The target is a DUF3088 domain-containing protein from the Bacteroidota/Chlorobiota group, and the sequence used here may be a single domain of it. The binder is an antibody Fv.

Target: MKKLFLLKADFQDASRADGKRYFCPDCVMIEGLLSYYPRLLNELEVKYVNFARPRPALVDLLGEENQSCPVLVLENGTFINDTNEIIRHLTENHKIGYSH

Starting design: VH: EVKLHQSGAELVNPGASVKISCKAPGYTDDLYVIEWVKQRPGHGLEWIGEIVPRFGRTNYNEKFKDKATFTADTSSNTAYMQLSSLTSDDSAVYYCAKQRYQYWGQGTTVTVSS VL: DIELTQSPSSMYASLGERVTITCKASQDVGYYLNWFQQKPGKSPKTLIYHTSSLQDGVPSRFSGSGSGQDYSLIISSLEFEDMGIYYCLQDYDDILTFGGGTKLELK

Here is the predicted structure of the unmutated complex.
């Protein structure tokens, strides 16, 4: 089963020292697709990842240099970490709508 | 085998309503779908519909749109199905399921007295 | 709604036999066809999803095949624990439908 990793929203970024809370726009976009096309929840394993690095689940699967989110890990162990290519893959393989 | 916990059996009068609960112990605030299924003796399985609890998004089988109403309480990881205007045809075992990891509830028997 | 017709509605088979159960859809379901087993008094259990993918923990004697409108569940060598009712389900459409079931009994 493919694995989809998303950043958990409402995080702080210690490097900014501003006390603000953030979300990853790309991860929120993909979460929106999961909401509109709930069939994906039967075809993907969705996991949330904390903002802070290291991100052990991603390090263990993909190595230290591949910790970005969103990321889609395919059944053969390869991965897609570009948001537009993730959406394209889901459109072509998982019977969802097309990006306009 | 069974990871979802459903509320207990119901014996109810015709015309009444019943509300069945489905709790997913050990779940966090992950995205998931809860499916609802009806099984009458001798009639197999029927899909009633589904809910995405995080968003309250529902999809009903047209056959059940005037019979069933789905709600959820995400703070308790509990989904609900209310059945209204009960008749003898509503006497069945009702299941909830979470298709991610393929978990099923143990079933809730509803008996509508004559 | 997409109608699923299972065949046979019931059958008897001997231990060690190869068993085939079919599910015919009223339209192309694009490999979105799943198989469930239900034993008396128990909840359904997923066997096969997306035509041929074996659910974790399901014995390798179960397999699925098909395309378009025609799908099959195969038990390569029947065991005593395989008795029960088998259902197909399509999740191609927004409205999911089950087949009528196939009761499998020991001969």
């Amino acid at each position: 089963m493919k694995k989809l990793f998303l950043l958990k929203a409402d995080f702080q970024d210690a490097s900014r020292a501003d006390g603000k809370r953030y979300f990853c726009p790309d991860c929120v976009m993909i979460e929106g697709l999961l909401s509109y096309y709930p069939r994906l929840l039967n075809e993907l394993e969705v996991k949330y990842v904390n903002f802070a690095r290291p991100r052990p689940a991603l390090v263990d699967l993909l190595g230290e240099e591949n910790q970005s989110c969103p990321v889609l890990v395919l059944e053969n162990g390869t991965f897609i970490n570009d948001t537009n290519e993730i959406i394209r893959h889901l459109t072509e393989n998982h019977k969802i709508g097309y990006s306009h | 085998e069974v990871k979802l916990h459903q509320s207990g059996a119901e014996l109810v009068n015709p015309g009444a309503s019943v509300k069945i609960s489905c709790k997913a112990p050990g779940y966090t605030d992950d995205l998931y779908v809860i499916e609802w299924v009806k099984q009458r003796p001798g009639h197999g399985l029927e899909w009633i519909g589904e809910i995405v609890p995080r968003f309250g998004r529902t999809n009903y089988n047209e056959k059940f749109k005037d019979k069933a109403t789905f709600t959820a309480d995400t703070s308790s990881n509990t989904a609900y199905m209310q059945l209204s205007s009960l008749t003898s045809d509503d006497s069945a075992v009702y299941y909830c399921a979470k298709q991610r990891y393929q978990y099923w509830g143990q079933g809730t028997t509803v008996t509508v007295s004559s | 709604d997409i109608e699923l017709t299972q065949s046979p509605s019931s059958m008897y088979a001997s231990l060690g036999e190869r068993v085939t159960i079919t599910c015919k859809a009223s339209q192309d379901v694009g490999y979105y066809l799943n198989w469930f087993q239900q034993k008396p008094g128990k909840s359904p259990k997923t066997l096969i999803y997306h035509t041929s993918s074996l659910q974790d923990g399901v014995p390798s004697r179960f397999s699925g095949s098909g395309s378009g409108q025609d799908y099959s569940l195969i038990i390569s060598s029947l065991e005593f624990e395989d008795m029960g009712i088998y259902y197909c389900l399509q999740d191609y459409d927004d409205i999911l439908t089950f087949g009528g079931g196939t009761k499998l009994e020991l001969k």

Numbering runs sequentially along each chain rather than following an antibody scheme. Binder residues carry VH or VL, and residues without a prefix belong to the target. Every structure here is computed, and every verdict on binding comes from a prediction rather than a measurement.

The site centres on a helical stretch of the target that mixes hydrophobic residues (L34, P38, L41) with polar and charged ones (E31, S35, R39, E43). In the starting model, VH L31 rests on L34 and L41, VH V33 on L41, VH V52 on P38 and VH F55 on S35. VH E50 forms a salt bridge with R39, and VH R54 another with E31. VL Y32 lies against E43 and K95, while CDR-L3 makes backbone hydrogen bonds to R39 and K95. Each step modifies the incumbent, the best design so far.

## Step 1: VH Y101→W

For predicted binding, VH Y101→W is inconsequential. Neither ring at this CDR-H3 position keeps a steady contact with the target, so the larger indole presumably has nothing to cover. Next door, VH R100 picks up a contact with M1, without evident benefit. The starting design remains the incumbent.

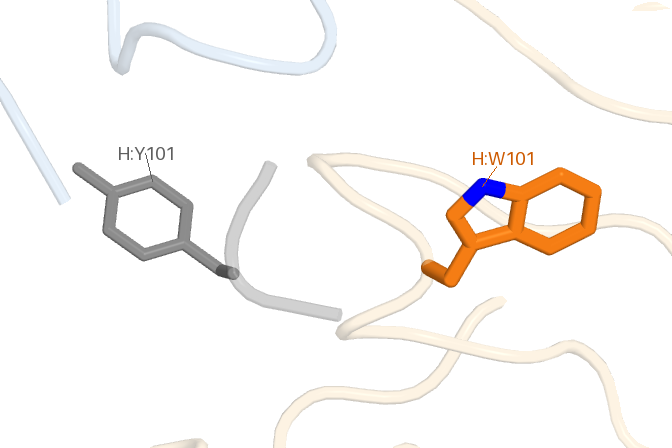
VH Y101→W, with the old binder laid onto the new pose, in the colours used for the close-ups: old side chain gray, new one orange and target residues blue, though none is near enough to draw here. The close-ups each come from a single predicted structure, whose polar contacts are dashed; some don't hold up in repeat predictions, and the text doesn't count them.

## Step 2: VH F55→G

With VH F55→G, predicted affinity falls below the incumbent's. The phenylalanine in CDR-H2 lies against S35, whereas the glycine variant cannot be placed on the target with confidence. Glycine removes the ring and loosens the backbone, and either could cost binding, but an uncertain pose cannot tell us which. The swap is dropped.

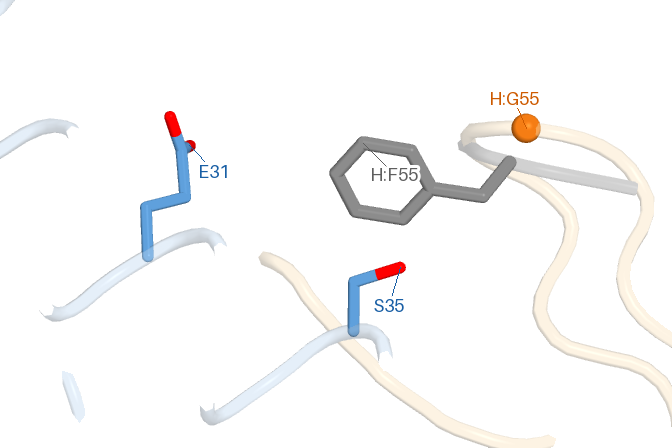
VH F55→G beside target E31 and S35, with the variant laid onto the earlier design's pose.

## Step 3: VH V33→I

The VH V33→I binder is predicted to bind far more strongly than the incumbent. Valine at this CDR-H1 position reaches only L41, while isoleucine, one carbon larger, also meets P38 and N42. It plausibly fills the space against the helix better while keeping valine's branched shape.

The rest of the loop engages too. VH D29 settles against E45 and V46 on a target strand, and VH D30 forms a backbone-to-backbone hydrogen bond with V46. VL Y32 loses touch with E43. This variant becomes the incumbent.

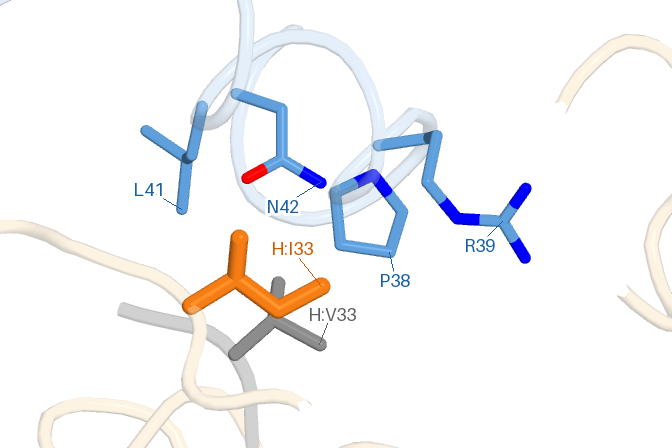
VH V33→I with target P38, R39, L41 and N42.

## Step 4: VL D91→G

In the model, VL D91→G looks like neither a better nor a worse binder. Both residues at this CDR-L3 position only graze R39, which suggests the aspartate's charge contributes little. Elsewhere, VH L31 gains Y48 and VH R100 gains M1 and N42, while the contacts of VH D29 with V46, VH I33 with P38 and VH E35 with N42 disappear. The incumbent stands.

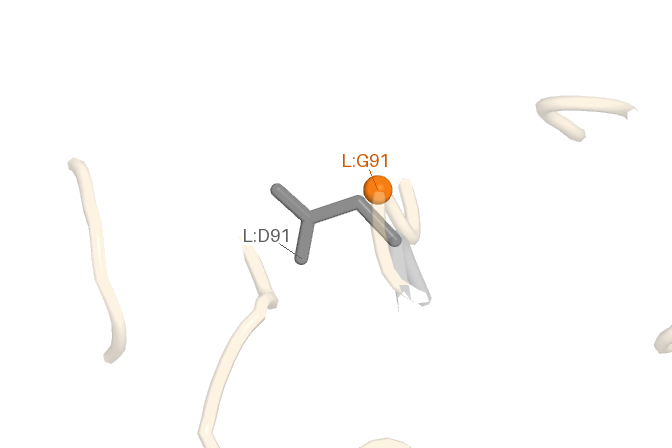
VL D91→G, with no target residue close enough to be drawn.

## Step 5: VH D30→E

The computed verdict on VH D30→E is beneficial. The position's own contacts do not explain this. The aspartate has a salt bridge with K47, lies against K47 and Y48, and hydrogen-bonds to the backbone of V46 and Y48. The glutamate gives these up and sits near the like charge of E45.

Its CDR-H1 neighbours offer a likelier explanation. VH D29 leaves E45 and V46 for a salt bridge with K8 and a backbone pairing with Y48, and VH L31 takes over the backbone pairing with V46. The loop appears to find a better alignment along the strand. The swap is carried forward.

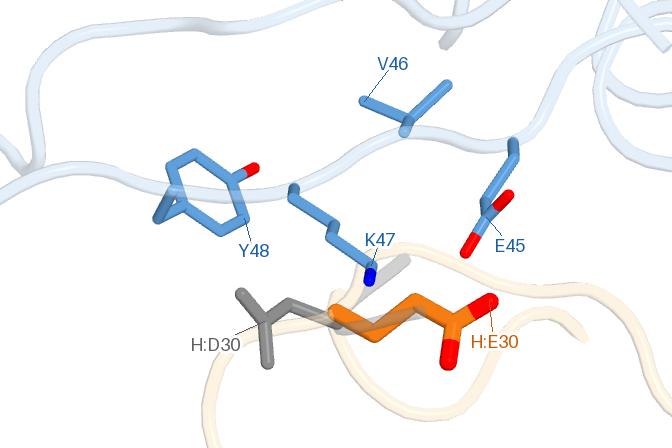
VH D30→E with target E45, V46, K47 and Y48.

## Step 6: VH R54→K

The binder with VH R54→K matches the incumbent in predicted affinity. Lysine reproduces what arginine does from CDR-H2: a salt bridge with E31, plus a hydrogen bond and packing with Y48. Either long, positive side chain seems adequate. VL Y32 also regains E43, but the incumbent keeps its place and its arginine.

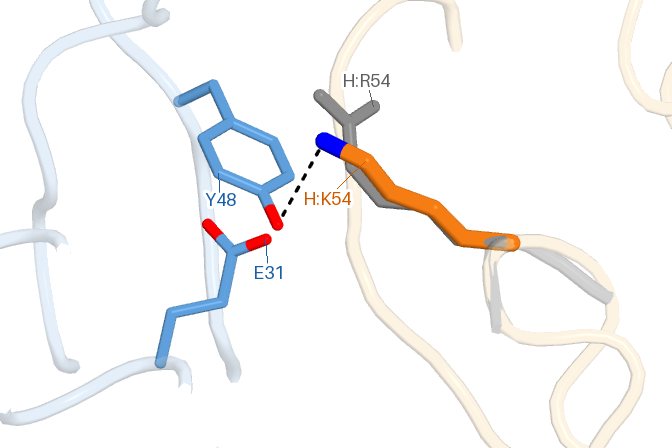
VH R54→K with target E31 and Y48.

## Step 7: VH K98→R

VH K98→R makes no real difference to modelled binding. The lysine in CDR-H3 has no lasting target contact, and the arginine merely brushes N42. The charge is conserved and the added reach apparently yields no useful interaction, so the swap is not kept.

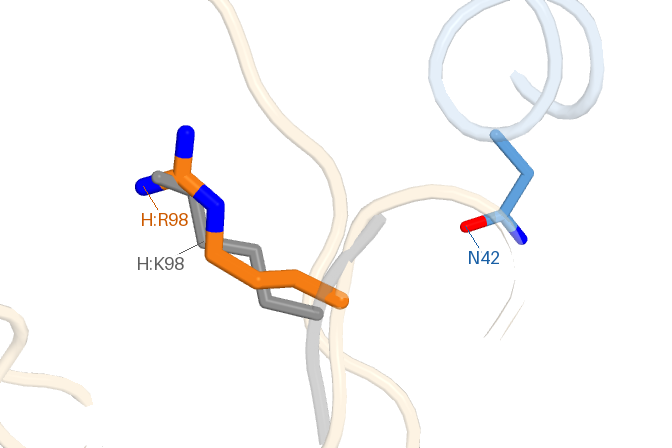
VH K98→R with target N42.

## Step 8: VH F55→W

Predicted affinity improves with VH F55→W. In the incumbent, the phenylalanine lies against E31 and S35, while the tryptophan covers L34 and S35. The broader ring thus trades a charged neighbour for a hydrophobic one, probably a better match for its flat, largely nonpolar face. VL H50 also comes into contact with E43. The variant is the new incumbent.

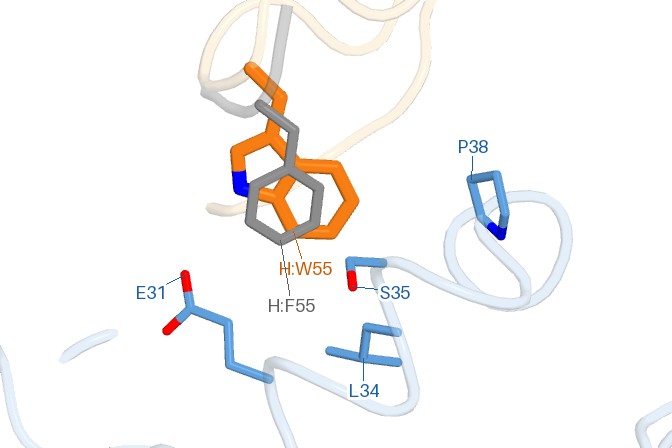
VH F55→W with target E31, L34, S35 and P38.

## Step 9: VH I33→V

Reverting with VH I33→V gives a binder expected to bind more weakly than the incumbent. Isoleucine touches L41 and N42, and valine retains only L41. VH W55 gains L41 and VH R57 gains a hydrogen bond to S35, but these do not make up the difference. The result supports the reading from step 3 that the extra carbon improves the fit. Isoleucine stays.

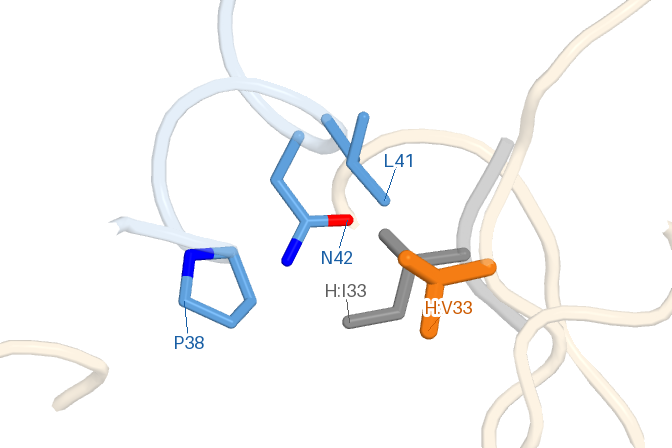
VH I33→V with target P38, L41 and N42.

## Step 10: VL Y32→W + I95→T + L96→N

The VL Y32→W + I95→T + L96→N variant looks like a better binder in the prediction. Locally, it makes less contact. VL Y32 in CDR-L1 lies against K95 and hydrogen-bonds to its backbone, whereas the tryptophan only skims E43, H94 and K95. In CDR-L3, neither residue at VL 95 engages the target, and the asparagine at VL 96 loses the leucine's faint contact with R39.

The new contacts are on the heavy chain. VH Y27 meets K47, and VH W55 adds L41 and a hydrogen bond to E31. Meanwhile VH I33 and VH E35 lose N42, and VH R100 loses M1. The light-chain changes may let the Fv seat differently, but no single swap can be credited. All three enter the incumbent.

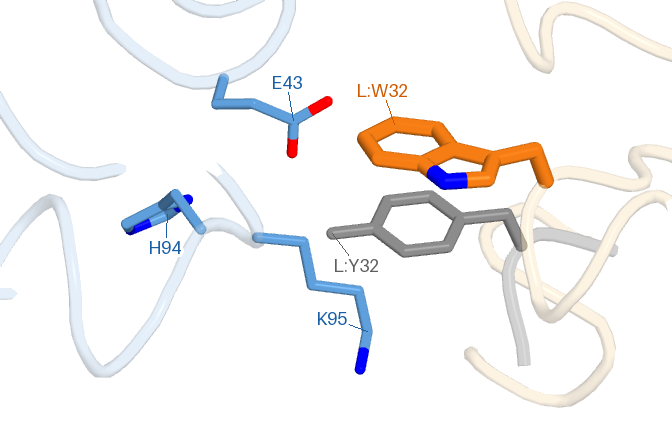
VL Y32→W, one of this step's three swaps, with target E43, H94 and K95.

## Step 11: VH E50→Q

The computed effect of VH E50→Q is negligible. This CDR-H2 glutamate pairs with R39 in the starting design, but by now it has no steady target contact, and neither does glutamine. Removing an unpaired charge seems to cost nothing. VH Q99 gains a hydrogen bond to the backbone of L41, and the incumbent is unchanged.

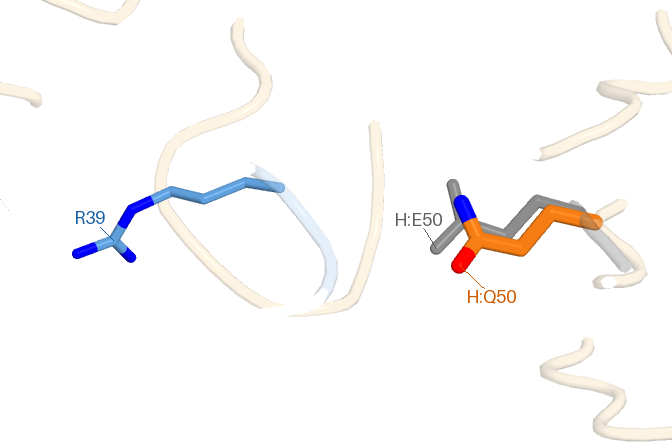
VH E50→Q with target R39.

## Step 12: VH R57→Y

The binder with VH R57→Y is predicted to underperform the incumbent by a wide margin. From CDR-H2, the arginine hydrogen-bonds to both the side chain and the backbone of S35. The tyrosine variant yields no reliable pose, so its contacts cannot be read. A rigid ring with one hydroxyl is probably a poor substitute for a flexible chain tipped with several donors. Arginine stays.

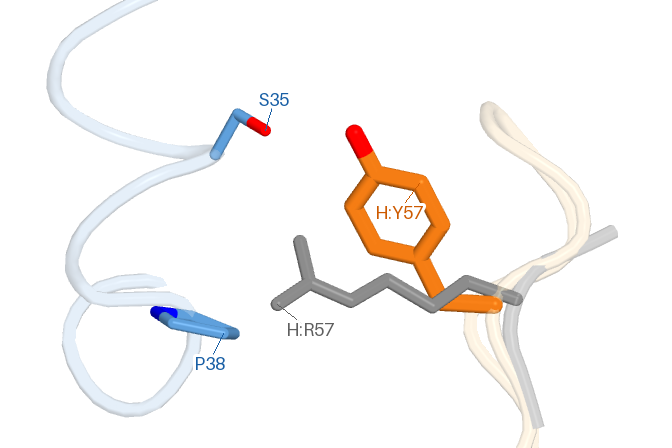
VH R57→Y beside target S35 and P38, with the variant laid onto the earlier design's pose.

## Step 13: VH I33→M

For predicted binding, VH I33→M is very harmful. Isoleucine sits on L41, while the longer, unbranched methionine leaves it for P38 and R39. VH W55 loses both L41 and its hydrogen bond to E31, and VH Q99 loses its bond to the backbone of L44.

New contacts of VH E35 with N42, VH E50 with R39 and VL Y31 with the backbone of N93 do not compensate. Since valine also trails isoleucine, the position appears to need a particular size and shape as well as hydrophobicity. The swap is discarded.

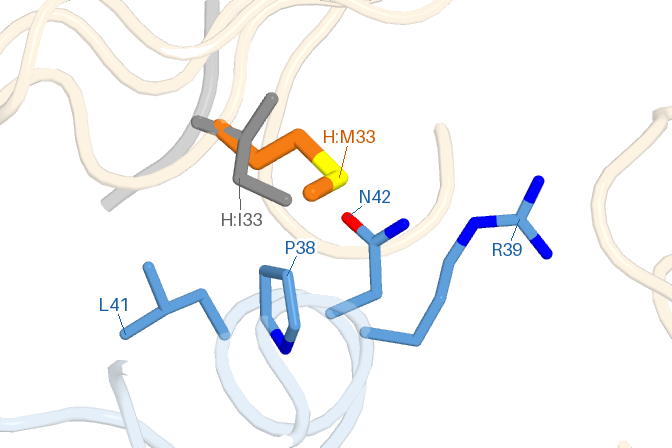
VH I33→M with target P38, R39, L41 and N42.

## Step 14: VH W55→Y

Modelled affinity drops sharply with VH W55→Y. Tyrosine preserves the hydrogen bond to E31 and the packing on L34 and S35, but does not extend to L41. CDR-H1 also loosens, with VH Y27 and VH E30 losing K47 and VH D29 no longer resting on K8.

VH R54 gains bonds to E31 and Y48, and VH R57 meets P38, to no avail. Taken with the glycine and phenylalanine results, this suggests that the breadth of the ring matters, and that a hydrogen bond to E31 is not enough. Tryptophan stays.

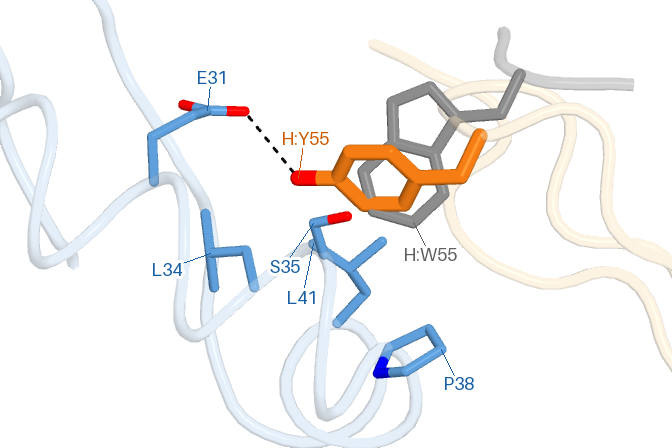
VH W55→Y with target E31, L34, S35, P38 and L41, the old binder laid onto the new pose.

## Step 15: VH I33→V

Tried on the present incumbent, VH I33→V is predicted to bind far more weakly. Both residues touch L41, so the local contacts do not account for the size of the loss. The visible damage is at E43, which loses its salt bridge with VH R100 and its hydrogen bond with VL H50, while VL D91 gains a backbone bond to R39. The smaller side chain may shift how the whole Fv sits. Isoleucine is retained again.

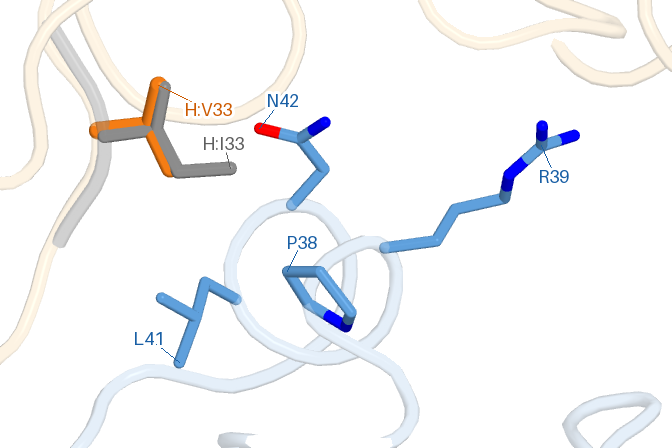
VH I33→V with target P38, R39, L41 and N42.

## Step 16: VH R100→L

The VH R100→L variant looks like a much worse binder in the model. This CDR-H3 arginine lies along N42, makes hydrogen bonds with it that involve the backbone of each residue, and forms a salt bridge with E43. Leucine keeps only the packing on N42, and cannot complement the acidic E43.

CDR-H1 suffers too, as VH Y27 leaves K47, VH D29 stops packing on K8 and VH L31 loses its backbone pairing with V46. VH R54 gains E31 and Y48 bonds and VL W32 settles on E43, but the arginine's polar network seems to be worth more. The incumbent stands.

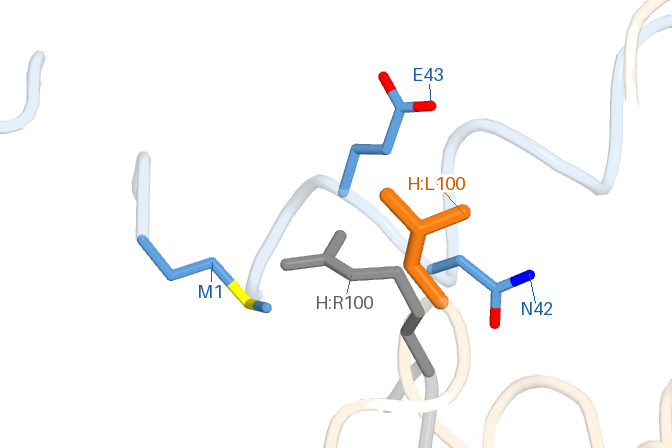
VH R100→L with target M1, N42 and E43.

## Step 17: VL W32→Q

The predicted verdict on VL W32→Q is neutral. Tryptophan only brushes E43, H94 and K95, and glutamine holds no steady contact. VL Y31 loses K95, while VL G30 gains a backbone hydrogen bond to it and VL N96 bonds to R39. The indole therefore seems dispensable, which argues against its contacts being the source of the gain in step 10. The swap is not adopted.

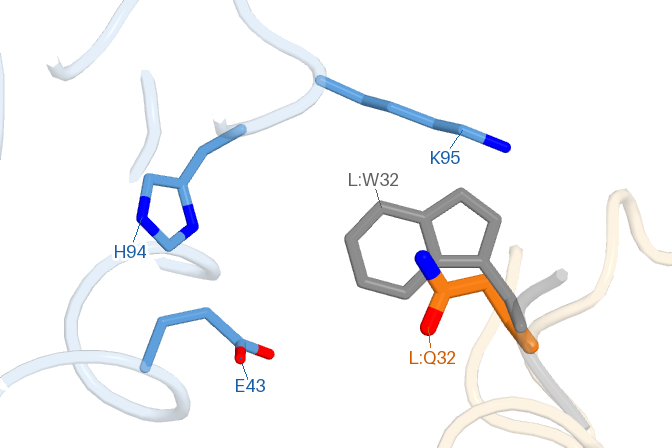
VL W32→Q with target E43, H94 and K95.

## The resulting design

The best design overall is the incumbent from step 10, carrying VH D30→E + V33→I + F55→W and VL Y32→W + I95→T + L96→N. It is predicted to bind far better than the starting design, and its interface is modelled with confidence.

Final design: VH: EVKLHQSGAELVNPGASVKISCKAPGYTDELYIIEWVKQRPGHGLEWIGEIVPRWGRTNYNEKFKDKATFTADTSSNTAYMQLSSLTSDDSAVYYCAKQRYQYWGQGTTVTVSS VL: DIELTQSPSSMYASLGERVTITCKASQDVGYWLNWFQQKPGKSPKTLIYHTSSLQDGVPSRFSGSGSGQDYSLIISSLEFEDMGIYYCLQDYDDTNTFGGGTKLELK

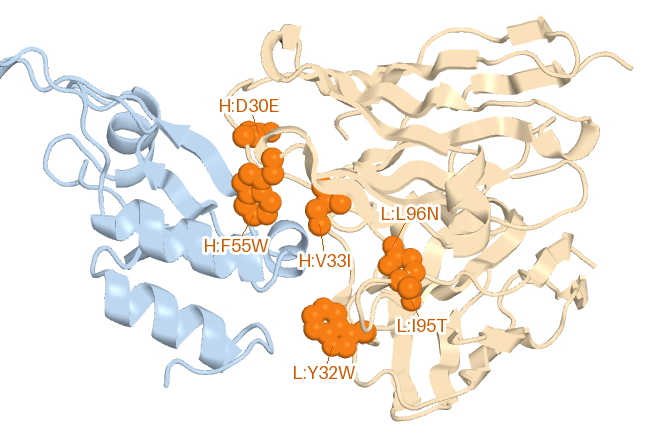
The whole final complex, with the target pale blue, the binder pale orange and the side chains that differ from the start shown as orange spheres.

## What this target wants

The predictions favor an interface carried by the heavy chain and centred on target L41, which VH L31, VH I33, VH V52 and VH W55 surround. VH 33 does best with isoleucine, and VH 55 with tryptophan, broad enough to span L34, S35 and L41 while hydrogen-bonding to E31.

Around that core, the models favor arginine at VH 57 to bond with S35, and at VH 100 to engage N42 and E43, with VL H50 also bonding to E43. They favor CDR-H1 lying along the target strand, with VH L31 and VH D29 pairing backbones with V46 and Y48, VH D29 bridging to K8, and glutamate rather than aspartate at VH 30.

The swaps tried at VH 50, 54, 98 and 101 and at VL 91 are predicted to matter little, as is glutamine for tryptophan at VL 32. The changes to avoid, by these predictions, are valine or methionine at VH 33, anything smaller than tryptophan among the residues tried at VH 55, tyrosine at VH 57 and leucine at VH 100.